The target was a DUF120 domain-containing protein from Vibrio.

Target sequence: MEISGTVSSRTNGRRGAIDAPSESQILELNPSRKSKILSCTNWVEVAEGTLNLKVLERDFEQLTAPMAIFIEKGIDVVYPTGWSHIPKMREEYWYFKATLNNEAVLVRRAKIPHSKSLIEVFAENKLRDKLVLKDNDLILLTF

Starting minibinder: MRRVRVRIDLTAAGRVYTLARRTREADAPRTVEEIANRLLADAEAAGDGDGPMSAVVEVTPLN

Modelled complex:
């Protein structure tokens, strides 16, 4: 299975905020997540920051739970009566092995996404630097 | 301006982690997120971060 995407910066999301933690900081505070990533990939380390890709919704929807190499369970939350929104707590995430320009990568999507047009890519080395990627570059993921 | 007490009880690996803050009602969603992140960090530091978790969020008005 192949999915095309374009390289995207995170401009108005959590990572774009001045005080938002980086993915590296999040991984240091979540060693169970880091451990699963390293064990599934045989990587020595996880690159600081993810690569965000803009994809077609129909392609996003092809990433299904049975295809995932592992699933990070979210938190079952009981909210106050009358709340119609969900505070940001750990979501359930699905992780998929893939190849990006001959680089072994791990693709993450939420089970219940905020946007069906964005996926996050983890790598051992920072892909933007290694592959000289720029915003809007077209890339191909092979699963 | 209305004020509230936000409390979260996080259960992870059979242990309960609890934190509460007073805040303005308009800030309660952000306060929930801040508390949740702290409790998740505590659970992770204790080795309780792998496996199912649940939480109860309470928001109680203050007069």
């Amino acid at each position: 299975m192949e999915i095309s995407g374009t390289v995207s910066s995170r401009t108005n999301g959590r990572r774009g905020a001045i005080d938002a933690p980086s993915e590296s900081q999040i991984l240091e505070l979540n060693p169970s997540r880091k451990s699963k990533i390293l064990s599934c990939t045989n990587w020595v380390e996880v690159a600081e920051g993810t690569l965000n890709l803009k994809v077609l919704e129909r392609d996003f929807e092809q990433l299904t739970a049975p295809m995932a190499i592992f699933i990070e369970k979210g938190i079952d939350v009981v909210y106050p009566t009358g709340w119609s929104h969900i505070p940001k707590m750990r979501e359930e995430y699905w992780y998929f092995k893939a190849t990006l320009n001959n680089e072994a990568v791990l693709v993450r999507r939420a089970k219940i996404p905020h946007s069906k047009s964005l996926i996050e890519v983890f790598a051992e080395n920072k892909l933007r630097d290694k592959l000289v990627l720029k915003d809007n570059d077209l890339i191909l993921l092979t699963f | 301006m209305r004020r509230v007490r936000v409390r979260i009880d996080l259960t992870a690996a059979g242990r309960v982690y609890t934190l509460a803050r007073r805040t303005r009602e308009a800030d309660a969603p952000r306060t929930v997120e801040e508390i949740a992140n702290r409790l998740l960090a505590d659970a992770e530091a204790a080795g309780d971060g792998d496996g199912p978790m649940s939480a109860v969020v309470e928001v109680t008005p203050l007069n």

All structures and binding effects described here were computed, not measured.

In step 1, the binder carrying M53L+A55F was predicted to fall far short of the starting design, the first baseline. Both positions lay on the binder's third strand and had formed backbone hydrogen bonds with target D76. The variant had no reliable placement, perhaps because phenylalanine crowded the paired backbones.

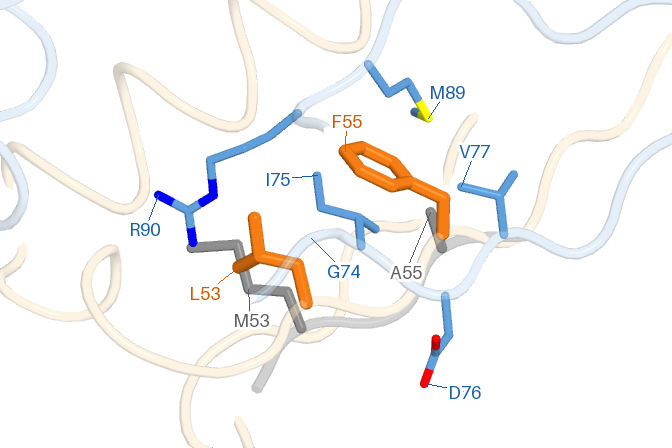
M53L+A55F overlaid on the earlier pose near target I75, D76 and V77, with old side chains gray, new ones orange and target residues blue. Dashes in these pictures mark polar contacts in a single prediction; a bond that most other predictions lack is treated as absent in the text.

Step 2 tried L10I+A28M, and the computed verdict was strongly destabilizing for binding. Binder L10, on the first strand, had touched target I75, while A28, on the binder's helix, had rested against target W83. No dependable complex emerged to show whether the altered branching or the added length was responsible.

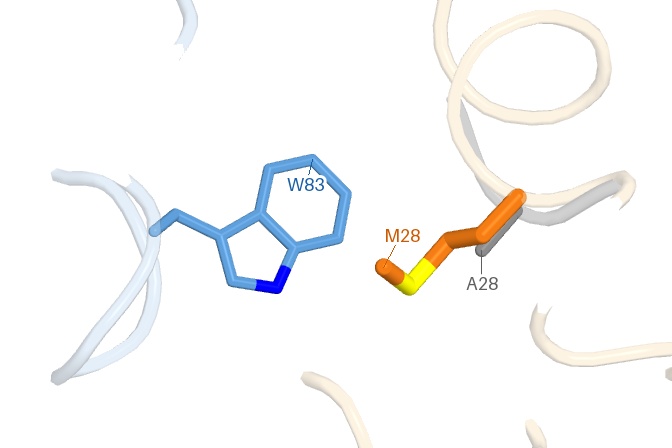
A28M overlaid on the earlier pose beside target W83.

Step 3 set V32M+A55W against the baseline, and the prediction was far worse. Binder V32, on the helix, had met target W83 and P87, and binder A55 had lain against target V77. Both edits added bulk where room may have been scarce, though the resulting pose was too uncertain to tell.

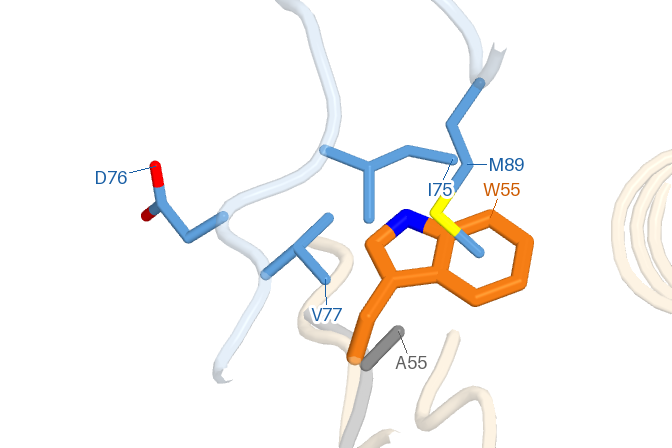
A55W overlaid on the earlier pose near target V77 and M89.

With P29A+E44D, the binder in step 4 was expected to underperform the baseline badly, and it found no convincing position. On its helix, P29 had only grazed the target, but E44 had hydrogen-bonded to target S32 and formed a salt bridge with target R90. Shortening the acid or losing proline's rigidity could each have mattered.

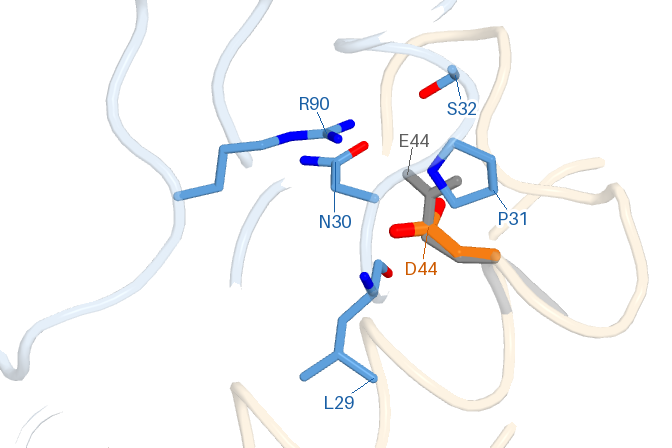
E44D overlaid on the earlier pose near target S32 and R90.

The change in step 5 was N37Y+A41E, modelled as stabilizing for binding. Neither helix position had made much contact before. Now the tyrosine ring lay against hydrophobic target I26 and L29, while the glutamate met target P31 and hydrogen-bonded to target S32, including its backbone, taking over these contacts from binder E44. Either edit could have helped, and both entered the baseline.

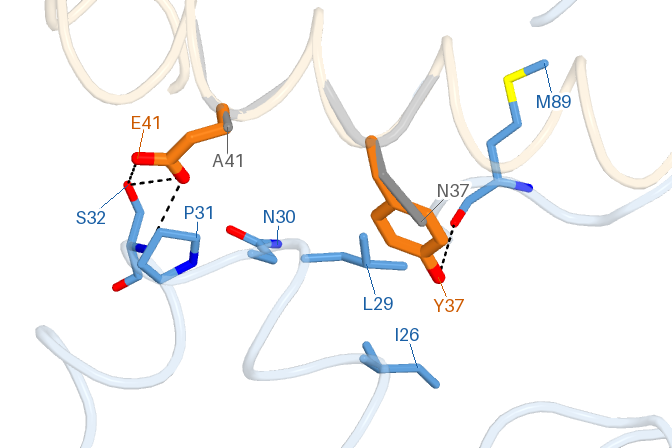
N37Y+A41E near target I26, L29, P31 and S32, with the old binder overlaid on the new pose.

In step 6, E33F+S54R versus the baseline came out better in prediction. On the binder's helix, E33 had only brushed target P21, whereas phenylalanine settled against it, a natural pairing of nonpolar rings. Binder R54 stayed marginal on the strand, so F33 seemed the likelier contributor, though it was not tested alone. Both edits were kept.

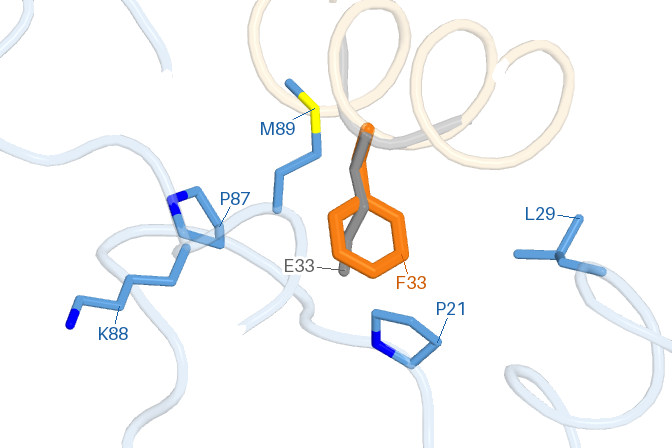
E33F beside target P21, P87 and M89.

Carrying P29L+E41K, the binder in step 7 was predicted to trail the baseline by a wide margin, with no trustworthy pose. Binder P29 had been touching target I18 and W83, and binder E41 had hydrogen-bonded to target N30 and S32. Lysine's charged amine cannot accept hydrogen bonds, which may have undone that network.

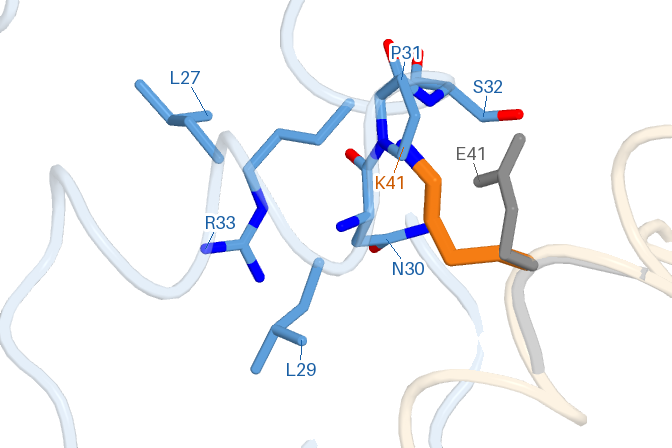
E41K overlaid on the earlier pose near target N30, P31 and S32.

Step 8 introduced F33L+E41Q, computed to be severely destabilizing for binding. Leucine removed the aromatic ring that had met target P21, and glutamine removed the charge beside target N30 and S32. These edits looked conservative, yet the binder could no longer be placed reliably, suggesting that the ring, the charge or both mattered.

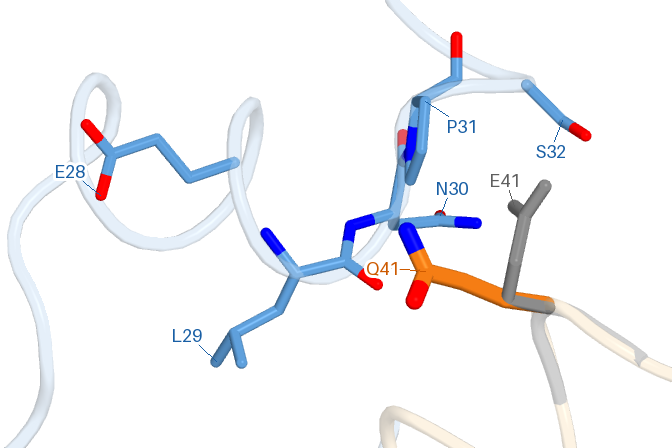
E41Q overlaid on the earlier pose near target N30 and S32.

Step 9 compared L40I+A55I with the baseline, and modelled binding was far worse. Binder L40 had reached from the helix to target I75 and R90, and binder A55 had paired with the backbone of target D76 and V78. The pose moved, and neither isoleucine held a consistent contact. Branching close to the backbone may have fitted poorly.

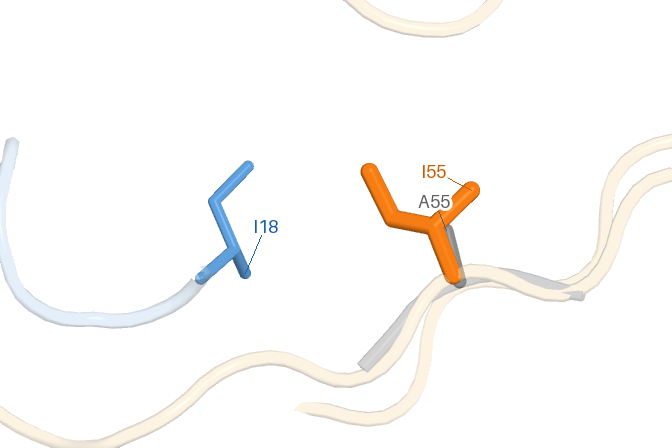
A55I and target I18, with the old binder overlaid on the new pose.

The binder bearing L10F+E41G in step 10 was predicted to underperform the baseline. Phenylalanine kept leucine's contact with target I75, but glycine gave up all of glutamate's interactions with target N30, P31 and S32. Binder E44 regained a hydrogen bond to target S32, apparently too little to compensate.

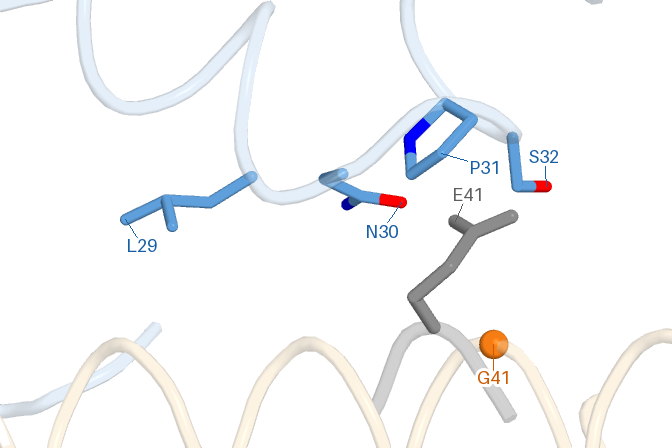
E41G beside target N30, P31 and S32.

For step 11, the edits were L40T+E44Q, and the predicted effect on binding was strongly destabilizing. Threonine offered less hydrophobic surface to target I75, and neutral glutamine could not keep a salt bridge with target R90. Either loss was a plausible cause, but no dependable structure was available to check.

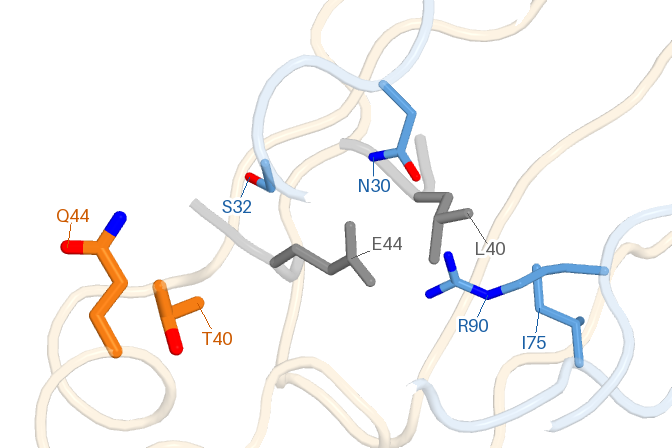
L40T+E44Q overlaid on the earlier pose near target S32, I75 and R90.

In step 12, V32A+E58D against the baseline was computed to be better, and both edits were carried forward. Alanine still touched target W83, while binder position 58, on the third strand, made no lasting contact before or after. Binder R30 gained hydrogen bonds to target Q25 and the backbone of target D19. A smaller side chain may have let the helix settle, although the edits were not separated.

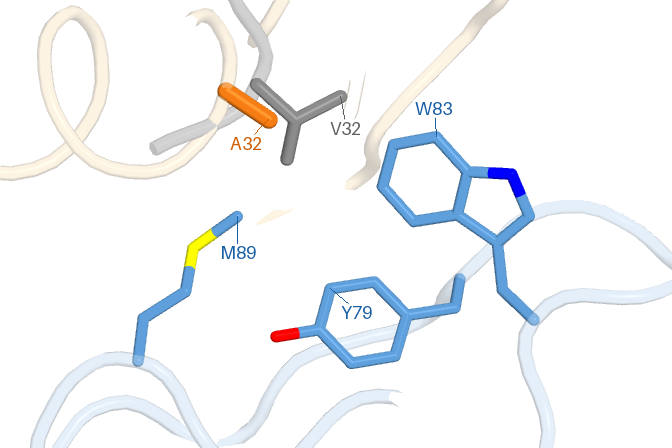
V32A beside target Y79, W83 and M89.

With E44S+G49A, the binder in step 13 was expected to bind less well than the baseline. Serine lost glutamate's salt bridge with target R90 and hydrogen bond to target N30. The binder's loop position 49 only skimmed target K73 either way, so the missing acid was the more likely cause.

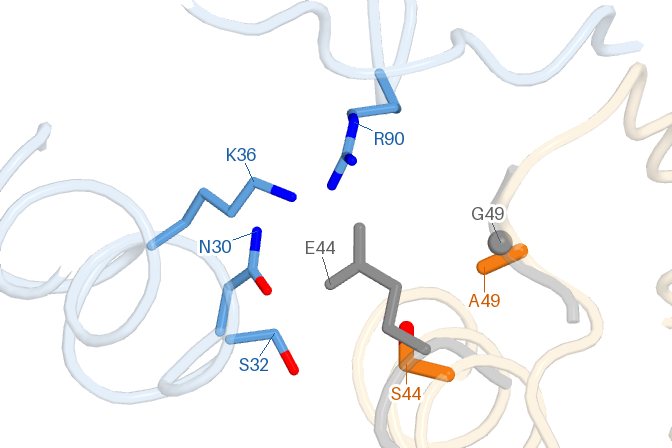
E44S+G49A near target N30, S32 and R90.

Step 14 made the strand edits M53L+V59A, with a computed verdict of destabilizing for binding. Leucine preserved methionine's contacts with target K73, I75 and D76, but alanine scarcely reached target P80 and W83, where valine had rested. That lost hydrophobic cover may have been the cost, although binder L10 also slipped off target I75.

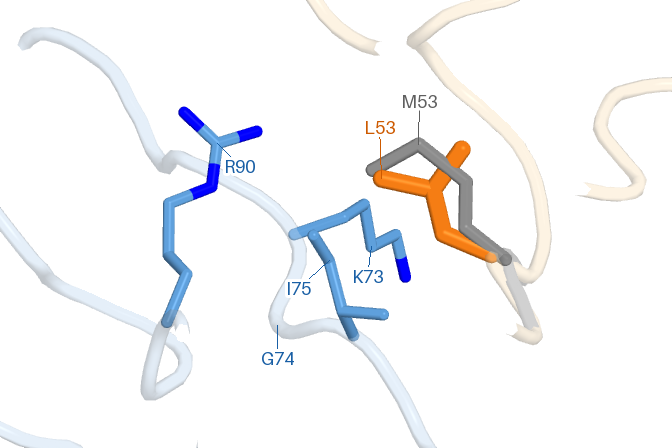
M53L beside target K73, I75 and R90.

Step 15 weighed P29I+E41A against the baseline, and the prediction was worse. Isoleucine retained proline's contacts with target W83 and I86 but lost target I18. Alanine still touched target N30, yet without glutamate's hydrogen bonds, again suggesting that this spot favored an acid.

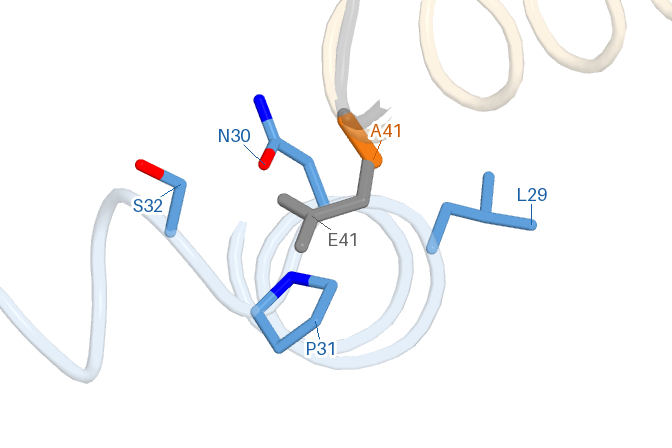
E41A beside target N30, P31 and S32.

In step 16, the binder carrying R30Y+V57Y was predicted to perform far below the baseline and had no credible pose. Binder R30 had formed a salt bridge with target D19, which tyrosine could not replace. Binder V57 had nestled against target Y79, P80 and W83, where a large ring may have fitted poorly.

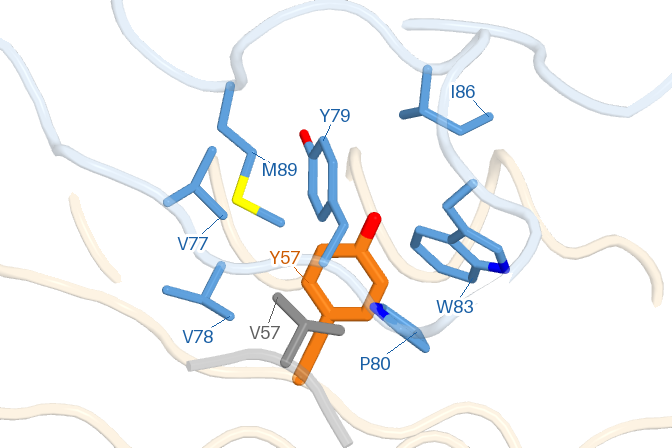
V57Y overlaid on the earlier pose near target Y79, P80 and W83.

The change in step 17 was Y37P+L40K, modelled as heavily destabilizing for binding. Proline lost tyrosine's contacts with target I26 and L29 and its hydrogen bond to the backbone of target M89, and may have distorted the helix. Lysine gained a salt bridge with target E72, but binder F33 lost contact with target A20, P21 and I86.

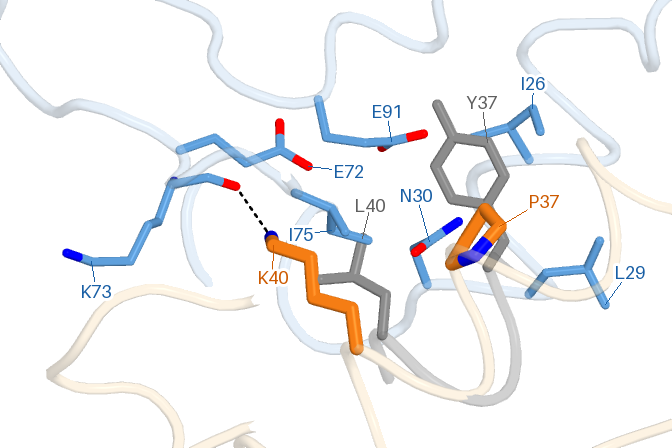
Y37P+L40K near target I26, L29, E72 and I75.

In step 18, E44D+V57W versus the baseline was computed to be worse. Aspartate kept glutamate's contacts, and tryptophan reached target V77, I86 and M89 while losing target W83. Binder R30, however, let go of target D19, suggesting that extra bulk on the strand may have cost contacts on the helix.

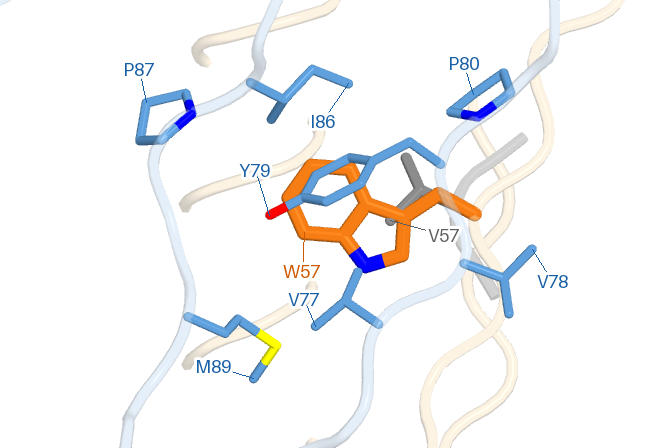
V57W among target V77, Y79, I86 and M89.

The best design was the baseline from step 12, which carried V32A+E33F+N37Y+A41E+S54R+E58D and was predicted to bind far better than the start.

Final sequence: MRRVRVRIDLTAAGRVYTLARRTREADAPRTAFEIAYRLLEDAEAAGDGDGPMRAVVDVTPLN

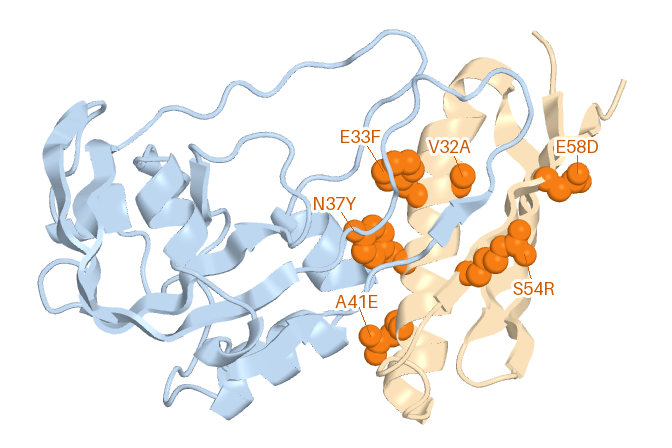
The final complex, with the target pale blue, the binder pale orange and side chains that differ from the start as orange spheres.

The predictions favored a binder that held this target with a helix and a strand. On the helix, they favored aromatic F33 against target P21 and I86, aromatic Y37 against target I26 and L29, compact A28, P29 and A32 beside target W83, and L40 on target I75. Charged binder residues flanked that patch: R30 for target D19, E41 for target N30 and S32, and E44 for target R90. On the binder's strand, they favored backbone pairing with target D76 and V78, supported by M53, a small A55, and valines at 57 and 59.

Because edits came in pairs, single-position lessons remained inferences. The binder changes to avoid, by these predictions, were bulk at 55 or 57, replacing either glutamate at 41 or 44, swapping out L40, and putting proline in the middle of the helix.